# Reading the interface between a minibinder and ribosomal protein eL31

The starting design is an 89-residue helical minibinder that rests its second and fourth helices and its C-terminal tail against large ribosomal subunit protein eL31 from jawed vertebrates.

Target sequence: MAPAKKGGEKKKGRSAINEVVTREYTINIHKRIHGVGFKKRAPRALKEIRKFAMKEMGTPDVRIDTRLNKAVWAKGIRNVPYRIRVRLSRKRNEDEDSPNKLYTLVTYVPVTTFKNLQTVNVDGN

Starting binder sequence: GEEEELEAFEAALETFITVLEANDVDEDQEDDEAHDEVSNLMSRAFQAAESLEMARRFKRVVKELAASVKNKQFKTFLRHMLDSMRDWQ

A model of the two together, with the target as the first chain:
């Protein structure tokens, strides 16, 4: 018996850019802010998180959840987390005035360890 | 409860504003110790904003301070915080 459970439209790619999808990622903040002056680390970390979300989800409209913002800024401007677990959710924009039909919500996933965490799909709601 | 959260938020927010304004002395002054203190107080006020309404109020205060502070270092810092809250949900 072949493992047919992986059939169908499980892959998410460019052809799926209009689809609602949710995935969890671990972002290496330390690597992404290498060489950044210590007075700019928290702002740069958030900018890098937005850039990551835009690249992974293909939407220019990225919104940062309050708890993620708090996690990055928790110890002031210099002391950012080395890694952070996030959930990227591409959602439909219900605001008809928006030029973008989809947006990506980046939410914070609190974890006690980053050991063996991999990118996973989280089927919504 | 909610009254305790609001009181803690208002106290943290007031402390942040007071200390920032007390250190907003000169347009070009750079004081790493003051900058660290203000950043930590801002973080505490933000952490204390437990509801959406408190978070919106915090954002409004930061916006007003970014427009009114004279010191370039503080103005840049506050603008970065505002940028982190752009499109905030």
């Amino acid at each position: 018996m072949a493992p047919a459970k992986k059939g169908g439209e499980k892959k998410k790619g460019r052809s799926a850019i209009n689809e609602v999808v949710t995935r969890e990622y671990t972002i290496n903040i330390h690597k992404r802010i290498h060489g950044v002056g210590f007075k700019k680390r928290a702002p740069r970390a958030l900018k890098e998180i937005r850039k990551f979300a835009m690249k992974e989800m293909g939407t220019p409209d990225v919104r940062i959840d309050t708890r993620l913002n708090k996690a990055v800024w928790a110890k002031g401007i210099r002391n950012v987390p080395y890694r952070i677990r996030v959930r990227l959710s591409r959602k439909r924009n219900e605001d008809e005035d928006s030029p973008n039909k989809l947006y990506t919500l980046v939410t914070y996933v609190p974890v006690t360890t980053f050991k063996n965490l991999q990118t996973v799909n989280v089927d919504g709601n | 409860g909610e009254e305790e959260e609001l009181e803690a938020f208002e106290a943290a927010l007031e402390t942040f504003i007071t200390v920032l304004e007390a250190n907003d002395v000169d347009e070009d002054q750079e004081d790493d110790e003051a900058h660290d203190e203000v950043s930590n107080l801002m973080s505490r006020a933000f952490q204390a904003a437990e509801s959406l309404e408190m978070a919106r109020r915090f954002k409004r205060v930061v916006k007003e301070l970014a427009a009114s502070v004279k010191n370039k270092q503080f103005k840049t810092f506050l603008r970065h915080m505002l940028d982190s809250m752009r499109d905030w949900q």

Binder helix 2 runs across the target's Lys70, Trp73 and Ile77 and forms salt bridges with its Lys39 and Arg78. Helix 4 meets target Pro43, Leu46 and Trp73, while the tail lies by target Arg50, Arg63 and Thr66.

All structures here are computed, so every effect on binding is a prediction and none is a measurement. Each variant adds one mutation to the working design, the best one so far, and is compared with it.

## The tail

Binder Trp88 lies against target Thr66 and hydrogen-bonds to it. What does Trp88→Ile do?

It is predicted to boost binding greatly, and this variant becomes the working design. Ile88 only grazes target Thr66 and Asn69, but binder Phe46, Gln47 and Arg86 gain packing against target Trp73, Ala74 and Arg50, respectively. Although backbone hydrogen bonds to Arg50 are lost, the smaller side chain may let the whole binder settle more comfortably.

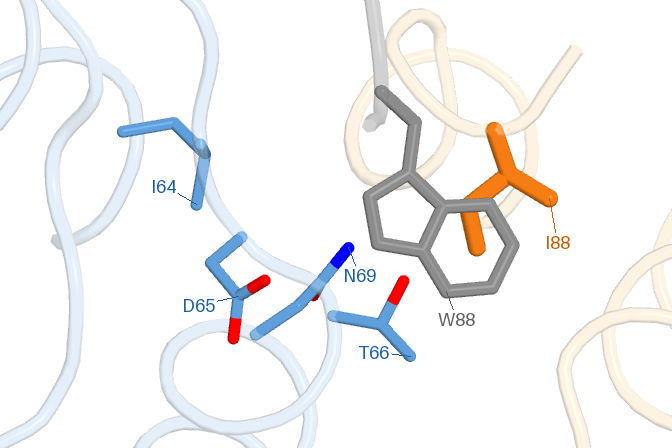
Trp88→Ile, with the old side chain gray, the new one orange, and target Ile64, Asp65, Thr66 and Asn69 blue. These views use one predicted model apiece and draw its polar contacts as dashes; the text goes by what most predictions agree on, which may be fewer bonds.

Next door, binder Asp87 now forms a salt bridge with target Arg50, leans on Arg63 and hydrogen-bonds to the backbone of Ile64. How does Asp87→Ile fare?

This mutation is expected to hurt badly, so Asp87 stays. Ile87 finds no lasting partner, and some binder contacts with target Lys70 and Trp73 disappear too. A hydrocarbon cannot replace the charge pairing and hydrogen bond that probably anchor the tail.

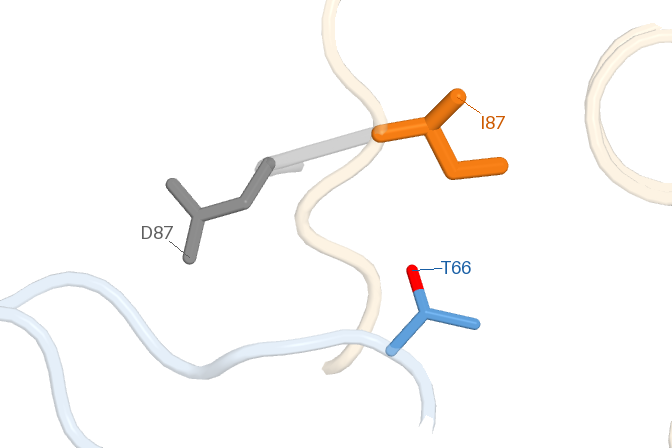
Asp87→Ile near target Thr66, with the earlier binder overlaid on the new pose.

## Along the helices

Binder Phe46, in helix 2, nestles among target Thr66, Asn69, Lys70 and Trp73. What follows from Phe46→Met?

Binding is predicted to diminish sharply, and the mutation is dropped. The variant cannot be placed reliably on the target, so its contacts are unknown. Methionine is hydrophobic but flexible, and this site may need the broad, rigid face of a ring.

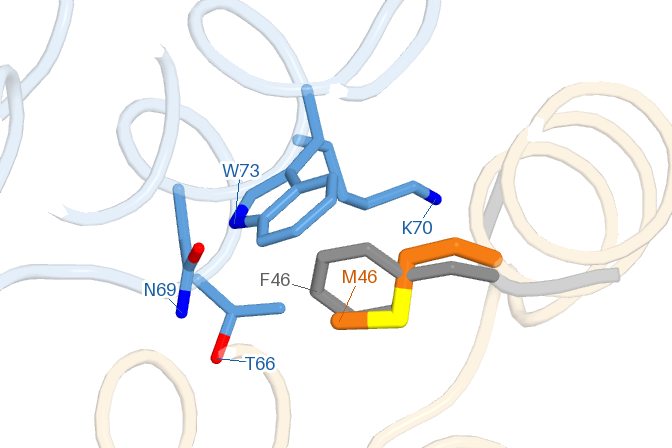
Phe46→Met overlaid on the earlier design's pose, with target Thr66, Asn69, Lys70 and Trp73.

Earlier in that helix, binder Asp32 makes a salt bridge with target Lys39. What is the effect of Asp32→Trp?

The swap is expected to hurt a great deal, and Asp32 is kept. No dependable binding arrangement emerges. Losing the charge pair is a plausible cause, though the added bulk could also matter.

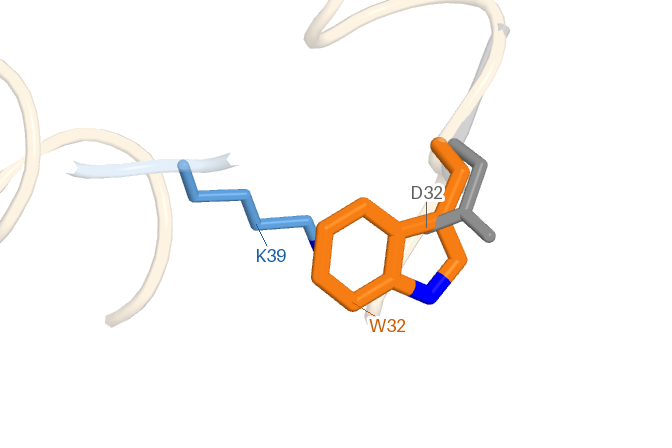
Asp32→Trp beside target Lys39, with the variant placed in the earlier design's pose.

On helix 3, binder Ala55 only just reaches target Thr66. What comes of Ala55→Leu?

It is expected to help, and Leu55 joins the working design. The leucine sits against Thr66, probably filling space that alanine leaves open. Threonine is polar, but its methyl group offers a small surface for such packing.

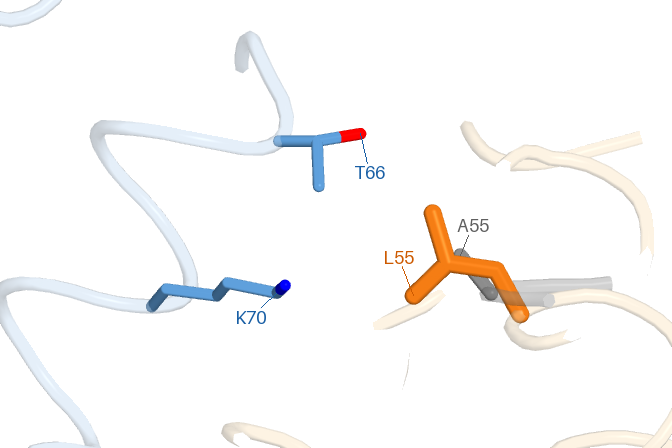
Ala55→Leu with target Thr66 and Lys70.

Back on helix 2, binder His35 rests against target Lys39. How does His35→Tyr compare?

Tyrosine is predicted to diminish binding, so histidine remains. Tyr35 keeps the packing and adds a hydrogen bond to the backbone of Lys39, which leaves the setback unexplained by the contacts.

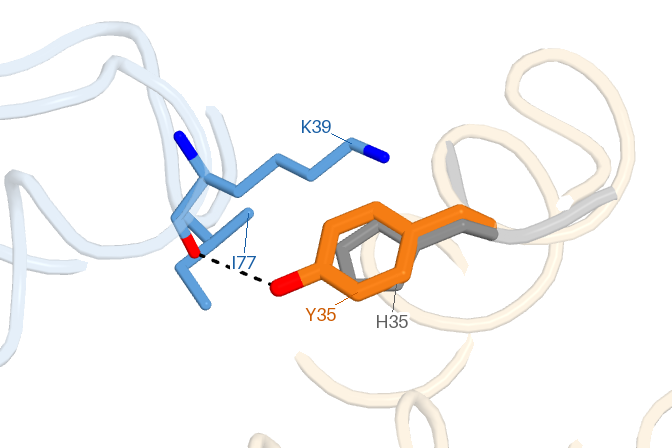
His35→Tyr with target Lys39 and Ile77.

In helix 4, binder Phe77 makes only glancing contact with the target's Ile77. What happens with Phe77→Asp?

The change is expected to hurt severely and is set aside. Asp77 does touch Ile77 and gains a salt bridge with target Lys40, but binder His35 loses its packing against target Lys39. The new pair may not repay the cost of putting a charge beside a hydrophobic surface.

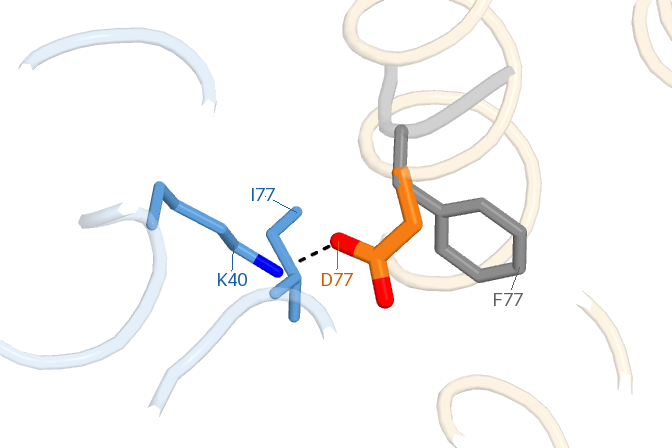
Phe77→Asp with target Lys40 and Ile77.

## Around target Thr66 and Lys70

In the working design, the ring of binder Phe46 contacts target Asn69, Lys70 and Trp73. Where does Phe46→Glu lead?

It is predicted to diminish binding steeply, and Phe46 is retained. Glutamate could in principle pair with lysine, yet the model yields no trustworthy placement. Together with the methionine result, this suggests that the ring itself matters.

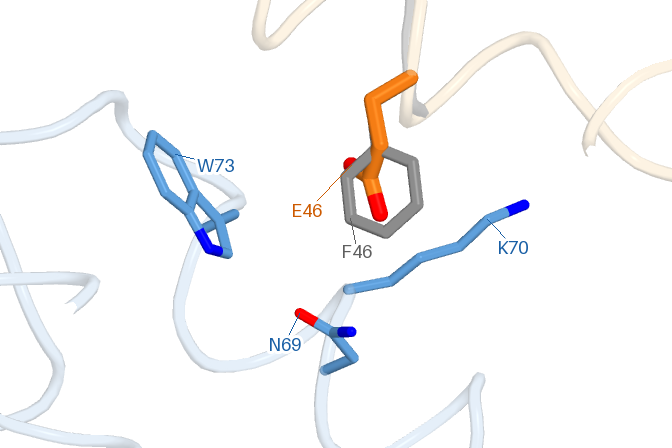
Phe46→Glu superimposed on the earlier design's pose, with target Asn69, Lys70 and Trp73.

Binder Ile88 now sits against target Thr66. What does Ile88→Lys bring?

Lysine is expected to hurt, so Ile88 carries on. Lys88 holds no consistent contact with the target. Set beside tryptophan and lysine, isoleucine seems to suit this spot by being both compact and nonpolar.

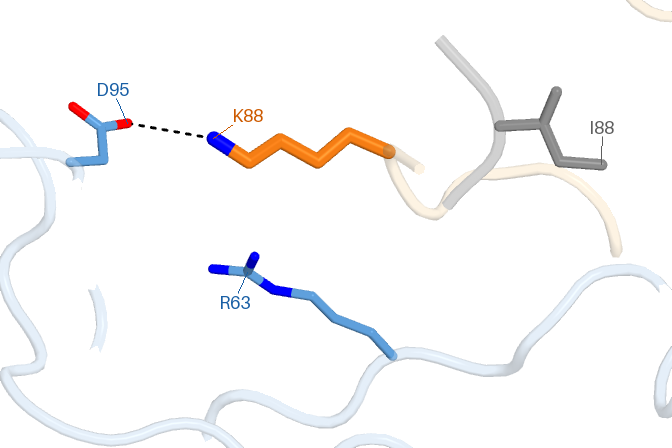
Ile88→Lys with target Arg63 and Asp95, the earlier binder overlaid on the new pose.

Binder Gln47 hydrogen-bonds with target Lys70 and lies against both it and Ala74. How does Gln47→Asn, one carbon shorter, turn out?

Predicted binding is about the same, and the working design keeps Gln47. Asn47 still touches Lys70 but gives up the other contacts, and binder Ser43 loses its hydrogen bond to the backbone of target Trp73. These bonds may add little overall, perhaps because water can replace them.

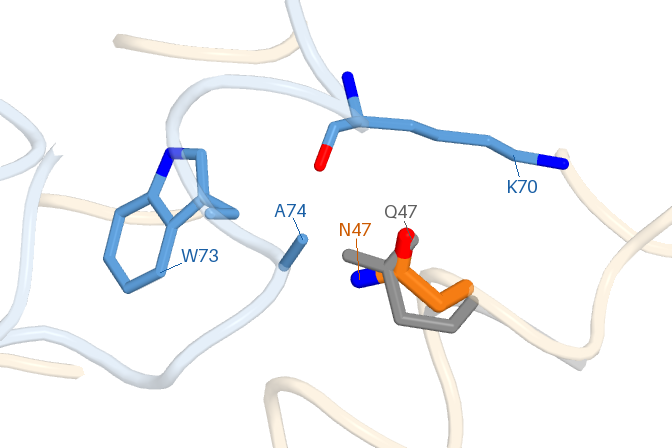
Gln47→Asn with target Lys70, Trp73 and Ala74.

## The target's Arg50 and Arg63

Binder Asp87 still pairs with target Arg50, touches Arg63 and bonds to the Ile64 backbone. What about Asp87→Val, a side chain of similar size?

Valine is predicted to diminish binding greatly and is not adopted. It merely brushes Arg63, while binder Arg86 parts from Arg50 and binder Gln47 loses a hydrogen bond to target Lys70. Matching the size apparently cannot make up for the missing carboxylate.

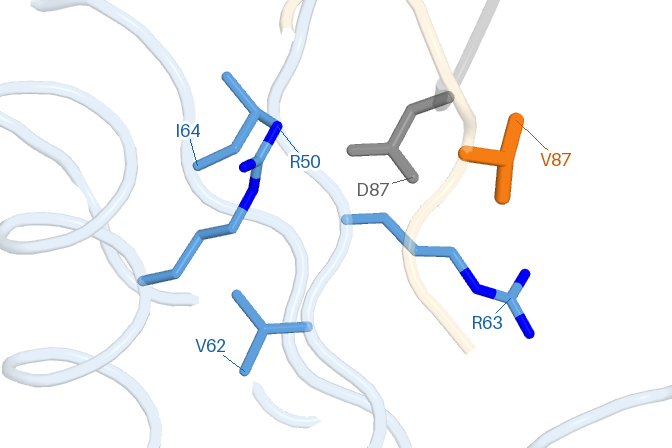
Asp87→Val with target Arg50, Val62, Arg63 and Ile64.

Asp87→Gln offers those same target partners a neutral, polar amide. How is it received?

It too is expected to hurt badly, leaving Asp87 in place. Gln87 rests on target Arg63 without the salt bridge or backbone bond, and the same Gln47 bond is lost. All three replacements point to a need for a short, negatively charged side chain, though they do not separate charge from shape.

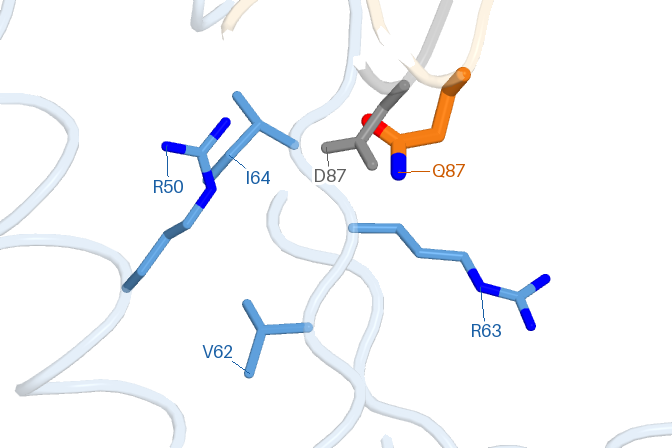
Asp87→Gln with target Arg50, Val62, Arg63 and Ile64.

Binder Arg86 lies against target Arg50, bringing two positive charges close together. What results from Arg86→Tyr?

Binding is predicted to diminish markedly, so Arg86 stays. Tyr86 hydrogen-bonds to the backbone of target Val62, and binder Gln73 gains a bond to target Lys39. However, the salt bridge from binder Asp87 to Arg50 breaks, along with contacts to target Lys70 and Trp73. Despite its charge, the arginine may help hold the tail in position.

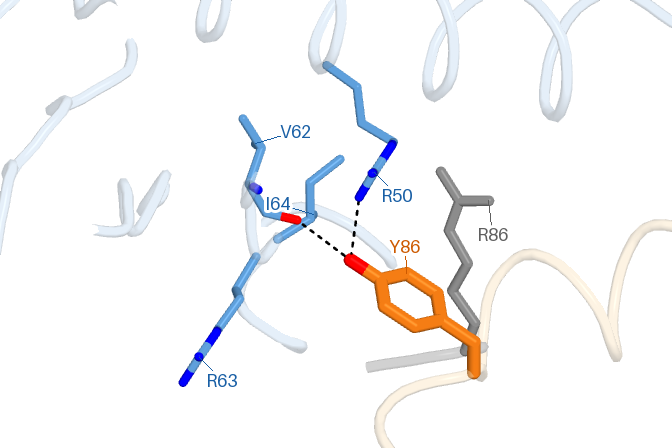
Arg86→Tyr with target Arg50, Val62, Arg63 and Ile64.

## Around target Trp73, Ile77 and Lys39

Binder Phe77 still only skims the target's Ile77. What does Phe77→Leu change?

Leucine is predicted to boost binding and enters the working design. It fits against both target Trp73 and Ile77. Binder Ser39 and Ser43 gain hydrogen bonds to the backbones of target Ile77 and Ala74, respectively, and binder Gln73 gains one to target Lys39. Smaller than phenylalanine and, unlike aspartate, nonpolar, leucine probably lets the surfaces close together.

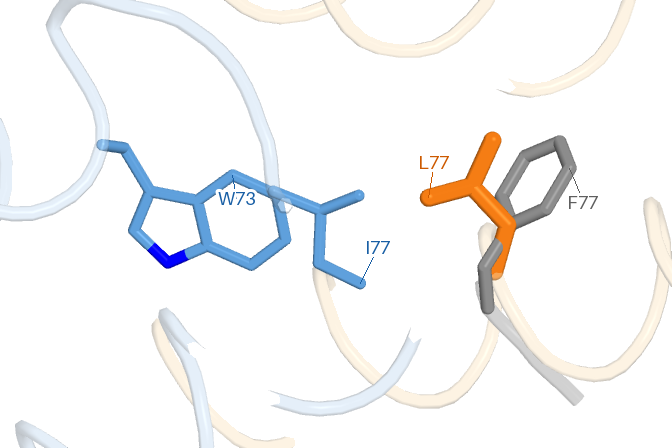
Phe77→Leu with target Trp73 and Ile77.

Binder Ser39 now both touches target Ile77 and bonds to its backbone. How does Ser39→Leu play out?

It is expected to hurt greatly, and Ser39 is kept. The variant has no convincing position on the target. Leucine's side chain cannot make the hydrogen bond and may be too large for the space.

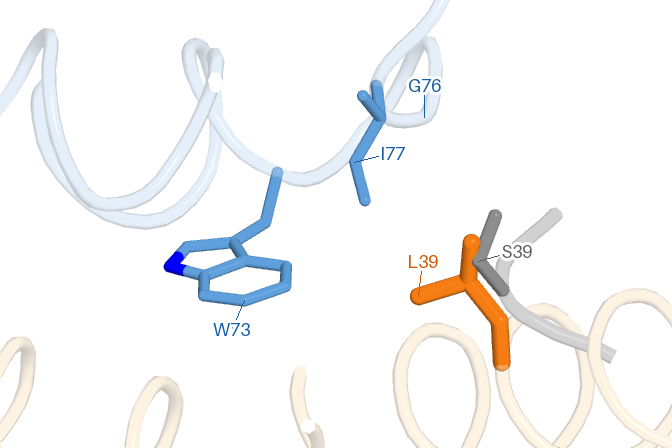
Ser39→Leu overlaid on the earlier design's pose, with target Trp73, Gly76 and Ile77.

Binder Gln73 lies along target Lys39 and hydrogen-bonds to it. What is the result of Gln73→Leu?

It is expected to make little difference, so Gln73 remains. Leu73 preserves the packing without the hydrogen bond, suggesting that this bond contributes little.

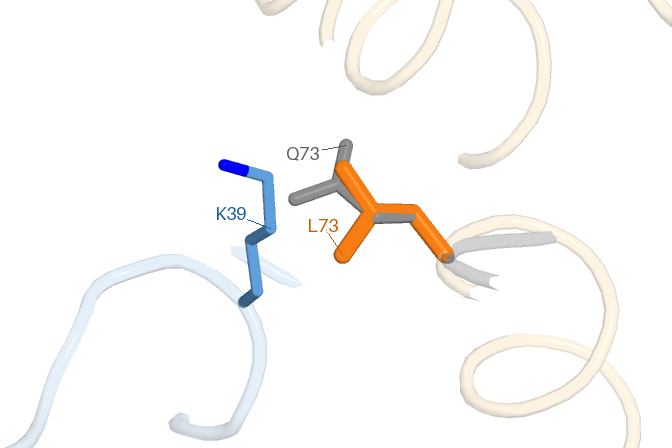
Gln73→Leu with target Lys39.

Binder His80 contacts target Pro43 and Ile77. What happens with His80→Phe?

Binding is predicted to stay roughly level, and His80 is retained. Phe80 rests against target Lys40 and Pro43, while binder Asp36 loses its salt bridge with target Arg78. The gains and losses may cancel.

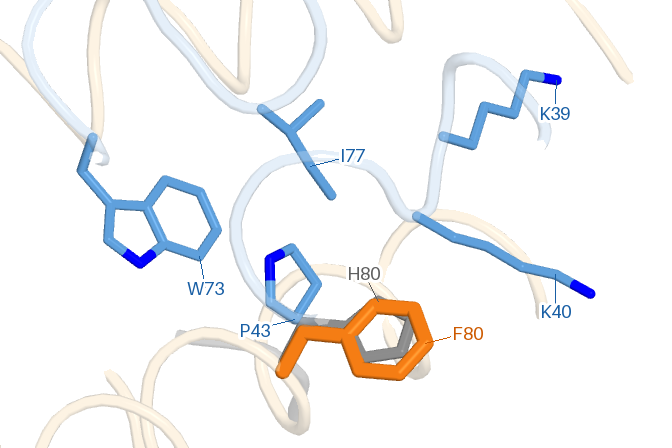
His80→Phe with target Lys39, Lys40, Pro43, Trp73 and Ile77.

## The interface as a whole

The best design overall carries Trp88→Ile, Ala55→Leu and Phe77→Leu. It is predicted to bind far better than the start, and its interface is modeled with confidence.

Final binder sequence: GEEEELEAFEAALETFITVLEANDVDEDQEDDEAHDEVSNLMSRAFQAAESLEMLRRFKRVVKELAASVKNKQFKTLLRHMLDSMRDIQ

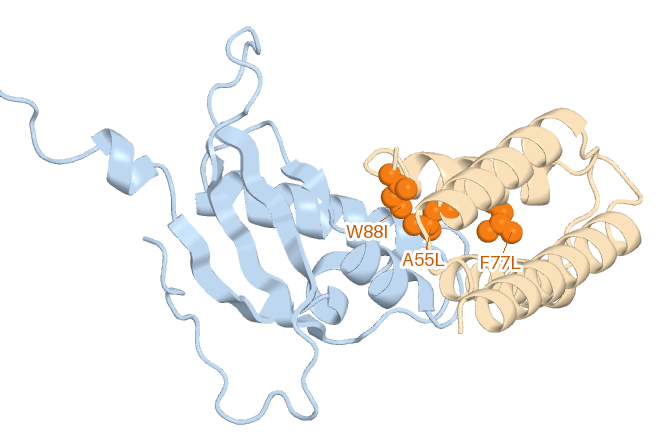
The final complex, with the target pale blue, the binder pale orange and the side chains that differ from the start as orange spheres.

The predictions favor a binder that covers target Thr66, Trp73 and Ile77 with well-fitted nonpolar side chains: an aromatic ring at binder position 46, leucines at 55 and 77, and a compact isoleucine at 88. Around these they favor a small hydrogen-bonding serine at 39 and aspartates at 32 and 87, facing target Lys39 and Arg50. Binder Arg86 and His35 are both preferred over tyrosine, while positions 47, 73 and 80 tolerate the one substitution tried at each.

They disfavor removing those two aspartates, adding bulk at binder position 39, and placing charge at 46, 77 or 88. An added hydrogen bond or salt bridge is not enough to improve predicted binding, so judge each side chain also by what happens to the contacts around it.